The starting design was a 114-residue nanobody directed at an ArnR1-like winged helix-turn-helix domain-containing protein from TACK group archaea.

Target sequence: MALKAIHIHRVYGEDMLRRSGRRTKYDIYAEILEVVRRLEPCSLTRASYGARLPVDRAKKVIEKLVSAGLLHEELINDKKRYRITGRGLEFLEVYWKMREFMVILEG

Starting nanobody, numbered sequentially rather than by an antibody scheme: QVQLVESGGGLVQVGGSLRLSCVVSGSISRFGSVGWYRQAPGKRREMVADISSLGLISYAGSVKGRFTISRDNAKKTSYLQMNNVKPEDTGVYYCRLFLLSSYWGQGTQVTVSS

Structure prediction before any mutation:
């Protein structure tokens, strides 16, 4: 998380990250995927906290990501845990490449 | 029309090996990500492995180190090599192709016996 958080700040700069009060749905997907990738096997509560979403919203997003094959759900000691899929890793790679272009175009 | 056909299922002894194949036929614009899922009786279908169109791979914790997923882009085929199989690996195995829609195969039965 620390390295990715630093990368996020460097890509968008402090002003963009500090001023952004609204994330697009794709930003939210990417943040959940990044948190899960770093903390896998990741609990809902940790994903909720790391992505700054209420637990009920994080649950709905995670269910959508699992359905789309970007995350997969496992039971570990009878508790639900999440891992990023290879397709989810590809989503993140594409997402950050697009954001790099958008920073340049908006700059 | 896109069709996915799994093959290679059957009876295998505990500790043995089995190789599943998923062949994609029909007109597709690209060979997208492939996921392998399994479903045991009375349980929901769960992903066991996937491989993206860029070759990025994940495994469920229960199969990591025992199963290997691969793809052959020229043949539009994905393989699931199952080694050191366990009774809990018993189920119907499905492949899923991710494009603008998801496509599923019919499934192939894997039964692990002692």
């Amino acid at each position: 998380m620390a390295l990715k958080a630093i990368h996020i700040h460097r890509v968008y700069g402090e002003d963009m990250l500090r001023r952004s009060g609204r994330r697009t749905k794709y930003d939210i997907y990417a943040e959940i995927l990044e948190v899960v990738r770093r903390l896998e096997p990741c609990s809902l509560t940790r994903a909720s906290y790391g992505a700054r979403l209420p637990v009920d919203r994080a649950k709905k997003v995670i269910e959508k990501l699992v359905s789309a094959g970007l995350l997969h759900e496992e039971l570990i000691n009878d508790k639900k845990r999440y891992r990023i899929t290879g397709r989810g890793l590809e989503f993140l790679e594409v997402y950050w490449k697009m954001r790099e272009f958008m920073v340049i175009l908006e700059g | 029309q896109v069709q996915l056909v799994e093959s290679g299922g059957g009876l295998v002894q505990v500790g043995g090996s089995l190789r599943l194949s998923c062949v994609v036929s029909g007109s597709i614009s690209r060979f997208g990500s492939v996921g392998w899922y399994r479903q045991a009786p009375g349980k929901r279908r769960e992903m066991v492995a996937d491989i993206s169109s860029l070759g990025l791979i994940s495994y469920a914790g229960s199969v990591k180190g025992r199963f290997t997923i691969s793809r052959d882009n020229a043949k539009k085929t994905s393989y699931l090599q199952m080694n050191n199989v366990k009774p809990e690996d018993t189920g119907v195995y499905y492949c899923r192709l991710f494009l603008l829609s998801s496509y599923w195969g019919q499934g192939t039965q894997v039964t692990v016996s002692s």

All structures and effects on binding described here were computed, not measured.

The nanobody's CDR2 lay against the start of a target helix. There, binder Asp50 hydrogen-bonded to the backbone of target Gly86 and Arg87, while binder residues 52 to 54 held target Glu90. Ser33 of CDR1 and Phe98 of CDR3 both leaned on target Arg87, and the framework reached target residues 72 to 74.

## Round 1: positions 33, 50 and 54

Ser33Gln, Asp50Glu and Leu54Ile altered residues that had touched target Arg87, the start of the helix and Glu90, respectively. As a result, much predicted affinity was lost. The variant could not be placed reliably. Longer side chains at 33 and 50 may have crowded the interface, but no replacement was isolated.

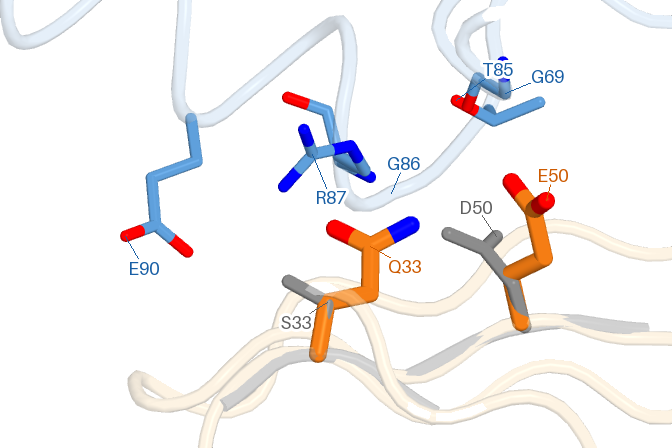
Asp50Glu and Ser33Gln laid onto the earlier pose near target Gly86 and Arg87, with old side chains gray, new ones orange and target residues blue. Throughout, dashed lines are the polar contacts of just the one model drawn; only those that persist from model to model count as bonds in the text.

## Round 2: positions 30, 53 and 54

Arg30Lys changed a residue without a stable target partner, while Ser53Lys and Leu54His changed two that hydrogen-bonded to target Glu90. Introduced into the starting design, they produced a large loss in predicted binding. His54 formed a hydrogen bond to Glu90, but Lys53 only grazed it, suggesting that an opposite charge was no substitute for serine's well-placed bonds.

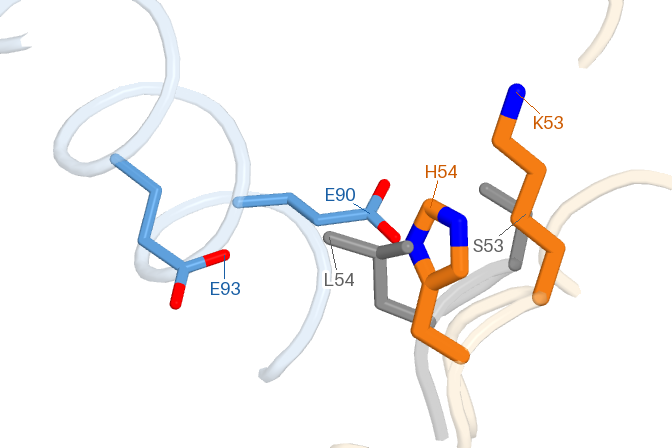
Leu54His and Ser53Lys beside target Glu90 and Glu93.

## Round 3: positions 52 and 54

Ser52Gly and Leu54Ile replaced two residues that both rested against target Glu90 and hydrogen-bonded to it. With them, modelled binding came out far weaker than for the starting design. No dependable pose emerged. Losing the serine hydroxyl and adding a branch near the backbone may have unsettled the loop.

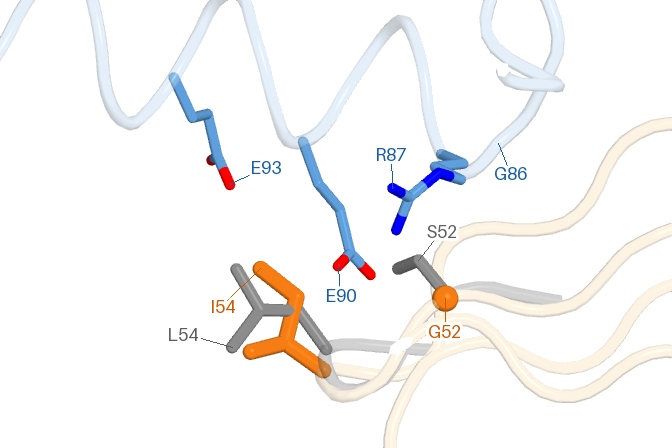
Leu54Ile and Ser52Gly near target Arg87, Glu90 and Glu93.

## Round 4: position 98

Phe98Trp enlarged the ring lying against target Ala68, Gly69 and Arg87. Predicted affinity was gained as a result, and the replacement was carried forward. Trp98 kept the same partners, so its broader ring probably covered them more fully. Elsewhere, binder Ser58 gained a hydrogen bond to the backbone of target Ile84, and binder Arg96 lost one to that of target Ser67.

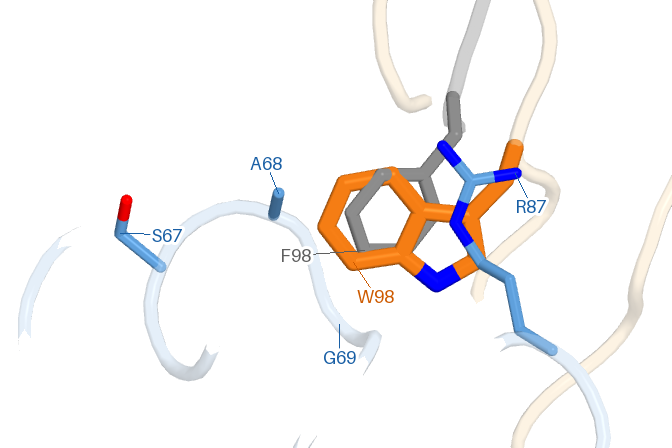
Phe98Trp beside target Ala68, Gly69 and Arg87.

## Round 5: positions 50 and 56

Asp50Thr removed the carboxylate bonded to the target backbone, and Leu56Ile reshaped a contact with target Gly86, Leu89 and Glu90. In the best design so far, the pair produced a large loss in computed binding. The new contacts were uncertain. Aspartate suits the exposed backbone NH groups at a helix start, a role neutral threonine may have filled poorly.

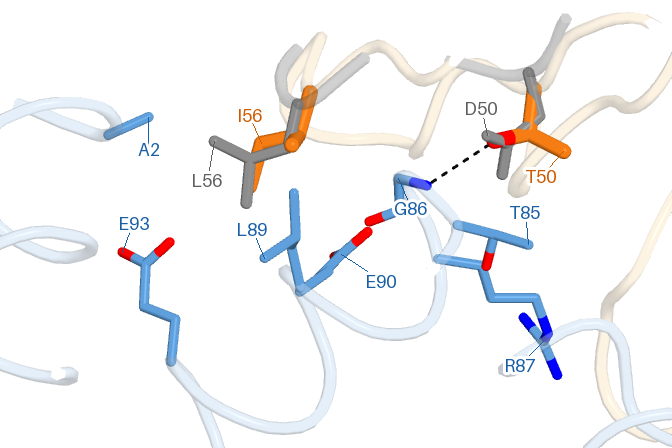
Leu56Ile and Asp50Thr near target Gly86, Arg87 and Leu89.

## Round 6: positions 56, 58 and 59

Leu56Tyr, Ser58Met and Tyr59Ile came together. Leu56 had rested on the target helix, Ser58 had touched target Ile84 and Thr85, and Tyr59 had brushed target Arg83. Predicted binding came out stronger than for the best design so far, and all three were kept.

Tyr56 retained leucine's partners and added a hydrogen bond to target Glu93. Met58 gave up serine's hydrogen bond but spread across target His72, Arg83 and Thr85, while Ile59 stayed marginal. The added reach at 56 and 58 probably outweighed a lost salt bridge between binder Arg44 and target Glu73.

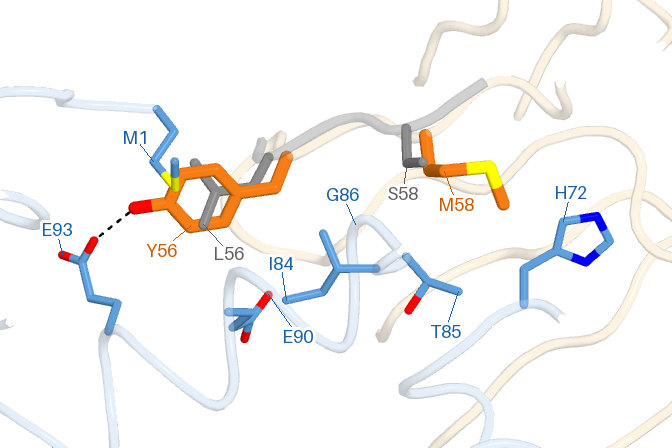
Leu56Tyr and Ser58Met near target His72, Thr85 and Glu93.

## Round 7: position 53

Ser53Asp replaced a serine that held target Glu90 through both side chain and backbone. As a result, predicted affinity fell. Asp53 kept only the backbone bond and set a negative charge beside the glutamate, making repulsion a likely cause. In the framework, Arg44 regained its salt bridge, while Gly61 lost its bond to target Glu74.

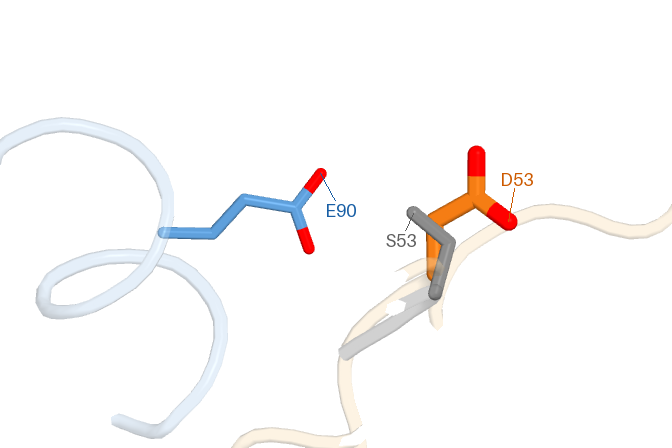
Ser53Asp beside target Glu90.

## Round 8: positions 54 and 57

Leu54Arg changed a residue lying against target Glu90, and Ile57Thr one that skimmed target Gly86 and Leu89. Introduced into the best design so far, they produced a gain in modelled binding, and both were retained. Arg54 preserved the Glu90 contacts and added a salt bridge to target Glu93. That bridge seemed the likelier contributor, since Thr57 remained peripheral, though this round did not separate the two.

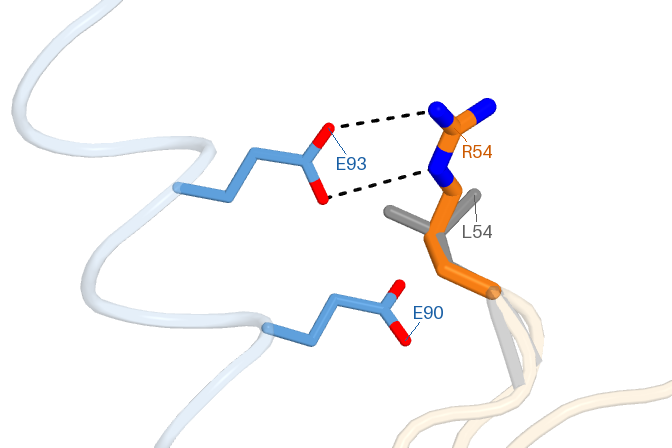
Leu54Arg beside target Glu90 and Glu93.

## Round 9: positions 33 and 99

Ser33Phe and Leu99Ile altered two neighbors of target Arg87, the serine in close contact and the leucine hardly so. With them, predicted binding came out far weaker than for the best design so far. No trustworthy pose was found, possibly because position 33 lacked room for a ring.

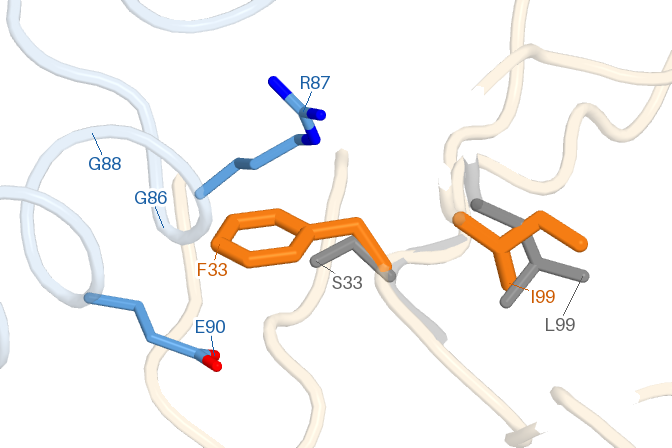
Ser33Phe and Leu99Ile laid onto the earlier pose near target Arg87 and Glu90.

## Round 10: positions 33, 52 and 56

Ser33Asp, Ser52Thr and Tyr56Asp replaced partners of target Arg87, Glu90 and the helix face out to Glu93, respectively. The result was a steep loss of computed affinity. The binder's placement was unresolved, but losing the aromatic ring and bringing acids toward the target's glutamates could both have contributed.

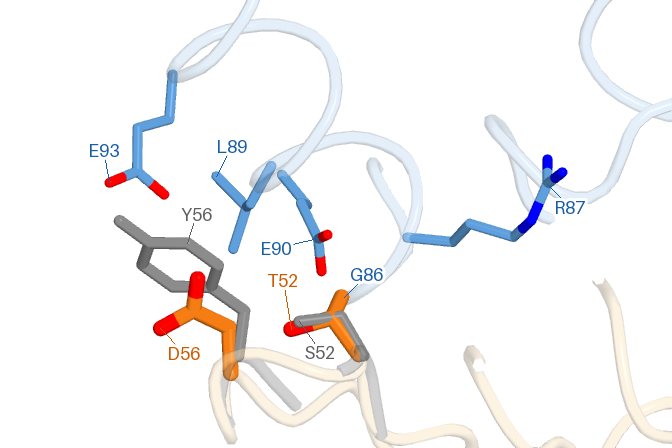
Tyr56Asp and Ser52Thr laid onto the earlier pose near target Leu89, Glu90 and Glu93.

## Round 11: positions 54, 56 and 98

Arg54Leu and Tyr56Phe changed the residues bonded to target Glu93, and Trp98Phe shrank the ring on target Ala68, Gly69 and Arg87. In the best design so far, they produced a loss in predicted binding. Leu54 and Phe56 still lay against the helix but made no polar bonds to Glu93, and Phe98 no longer reached Ala68. Any of these losses could have mattered.

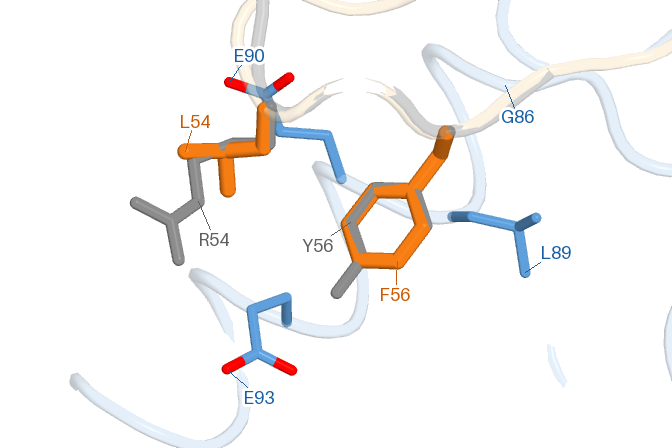
Tyr56Phe and Arg54Leu near target Leu89, Glu90 and Glu93.

## Round 12: positions 33 and 54

Ser33Phe enlarged the residue against target Arg87, and Arg54Leu removed the charge paired with target Glu93. Modelled binding came out far weaker than for the best design so far. The nanobody sat differently, with Phe33 against target Arg37, Leu89, Leu92 and Glu93, and the Leu54 backbone bonded to Glu93 instead of Glu90. The shift suggested that the earlier pose could not accommodate the ring.

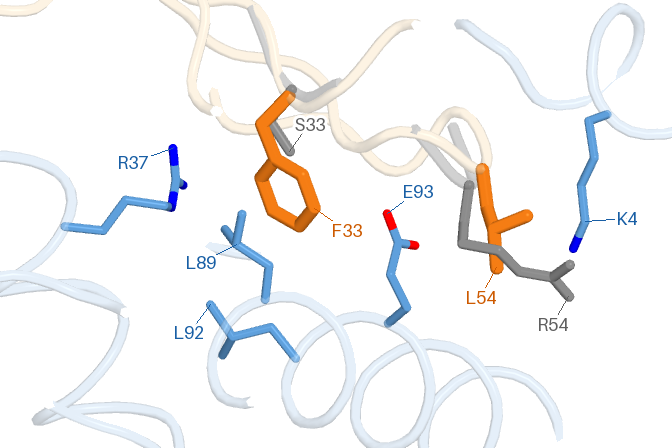
Ser33Phe and Arg54Leu near target Arg37, Leu89, Leu92 and Glu93, with the old binder laid onto the new pose.

## Round 13: position 33

Ser33Arg alone replaced the small side chain touching target Arg87. As a result, predicted affinity dropped sharply, and no convincing pose remained. Charge repulsion was possible, but bulk better fitted the other variants here, whose neutral or acidic side chains were also larger than serine.

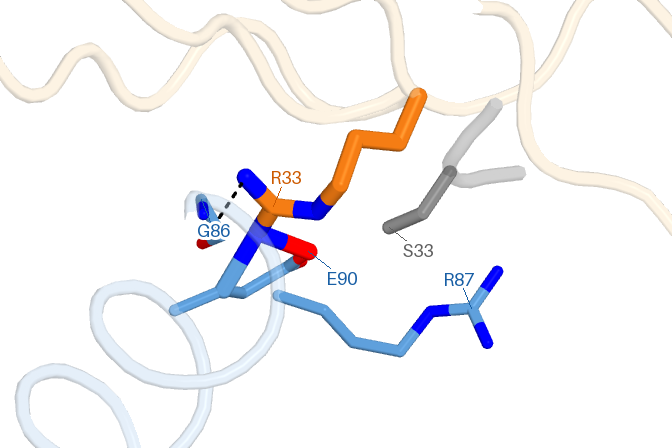
Ser33Arg near target Gly86, Arg87 and Glu90.

## Round 14: positions 33 and 53

Ser33Gln lengthened the neighbor of target Arg87, and Ser53Val removed a hydroxyl bonded to target Glu90. Introduced into the best design so far, they produced a large loss in expected binding. The pose was uncertain, leaving crowding at 33 and the missing hydroxyl as plausible causes.

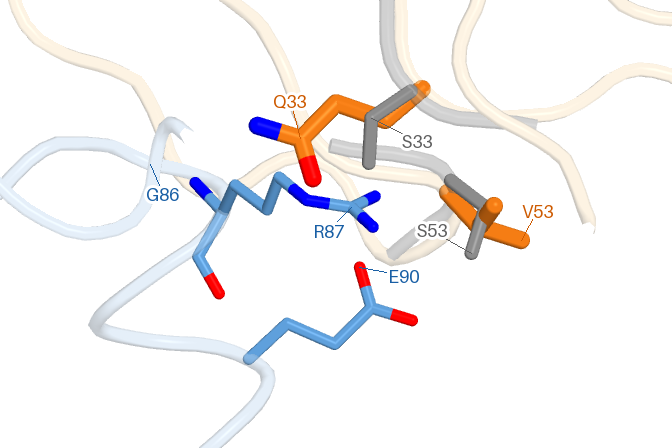
Ser33Gln and Ser53Val near target Arg87 and Glu90.

## Round 15: position 50

Asp50Pro replaced the residue that touched target Thr85 and bonded to the backbone of target Gly86 and Arg87. With it, predicted binding came out far weaker than for the best design so far. The complex could not be modelled with confidence. Proline's side chain cannot accept those bonds, and it may also have distorted the binder's backbone.

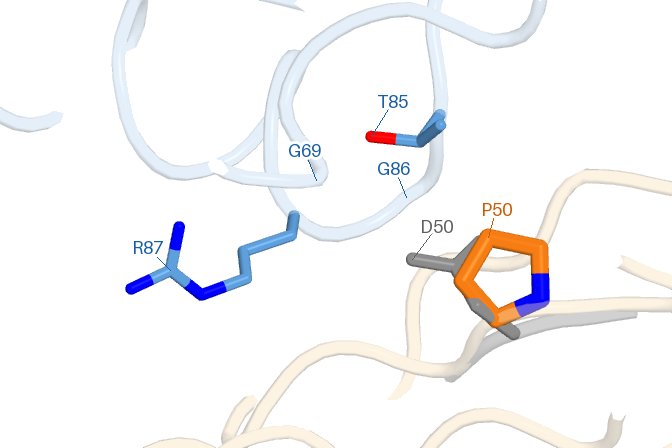
Asp50Pro laid onto the earlier pose near target Thr85, Gly86 and Arg87.

## Round 16: positions 56, 58 and 100

Tyr56Arg and Met58Ser changed residues covering the target helix and the patch around target His72, while Leu100Ser changed one with no lasting contact. Much computed affinity was lost as a result.

Arg56 formed a salt bridge with target Glu93 but left Glu90. Ser58 bonded to the backbone of target Gly86 but left His72 and Arg83. Framework contacts shifted too, restoring the Arg44 salt bridge and breaking the Gly61 bond. The new polar links apparently could not make up for lost packing.

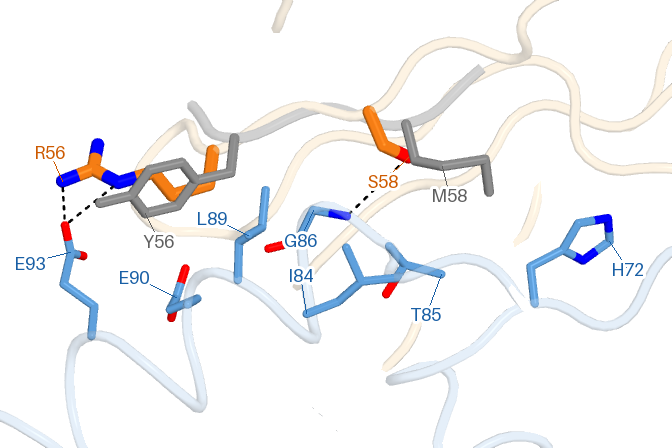
Tyr56Arg and Met58Ser near target His72, Gly86 and Glu93.

## Round 17: positions 50, 52 and 58

Asp50Gln, Ser52Leu and Met58Glu altered partners of the target's helix start, Glu90 and His72 patch, respectively. In the best design so far, they produced a large loss in predicted binding. Without a reliable pose, the contacts could not show which mattered most.

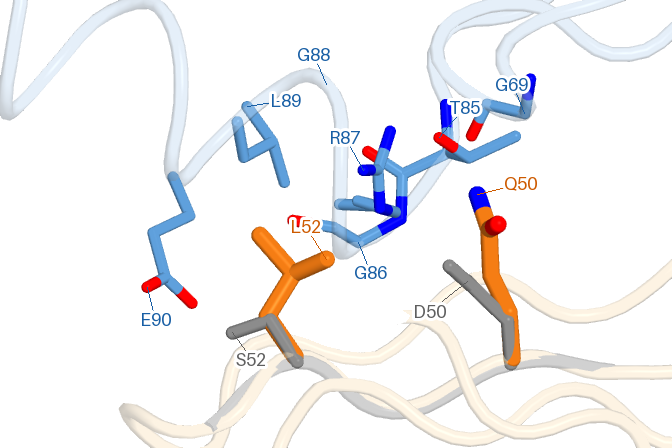
Asp50Gln and Ser52Leu laid onto the earlier pose near target Gly86, Arg87 and Glu90.

## The resulting design

The best design overall came from round 8 and carried Leu54Arg, Leu56Tyr, Ile57Thr, Ser58Met, Tyr59Ile and Phe98Trp. Its interface was modelled confidently, and its predicted binding was far stronger than at the start.

Final sequence: QVQLVESGGGLVQVGGSLRLSCVVSGSISRFGSVGWYRQAPGKRREMVADISSRGYTMIAGSVKGRFTISRDNAKKTSYLQMNNVKPEDTGVYYCRLWLLSSYWGQGTQVTVSS

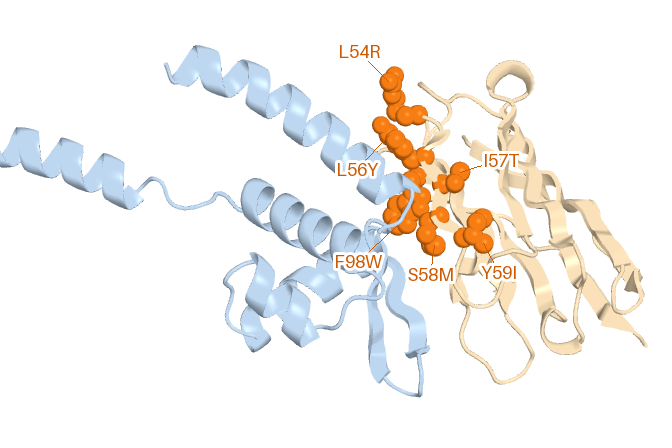
The whole final complex, with the target pale blue, the binder pale orange and side chains differing from the start as orange spheres.

The predictions favored a binder with a compact polar center: Asp50 at the target's helix start, Ser52 and Ser53 around target Glu90, and a small Ser33 against target Arg87. Around that center they favored larger side chains, with Trp98 over target Ala68 and Gly69, Arg54 and Tyr56 reaching target Glu93, and Met58 across target His72, Arg83 and Thr85. Of these four, only Trp98 was tested alone.

They disfavored a large side chain at binder position 33, an acid at 53 and proline at 50. Combined replacements also argued, less directly, against other changes to Asp50, against replacing either serine at 52 or 53, and against trading the packing at 56 and 58 for charged or small polar side chains.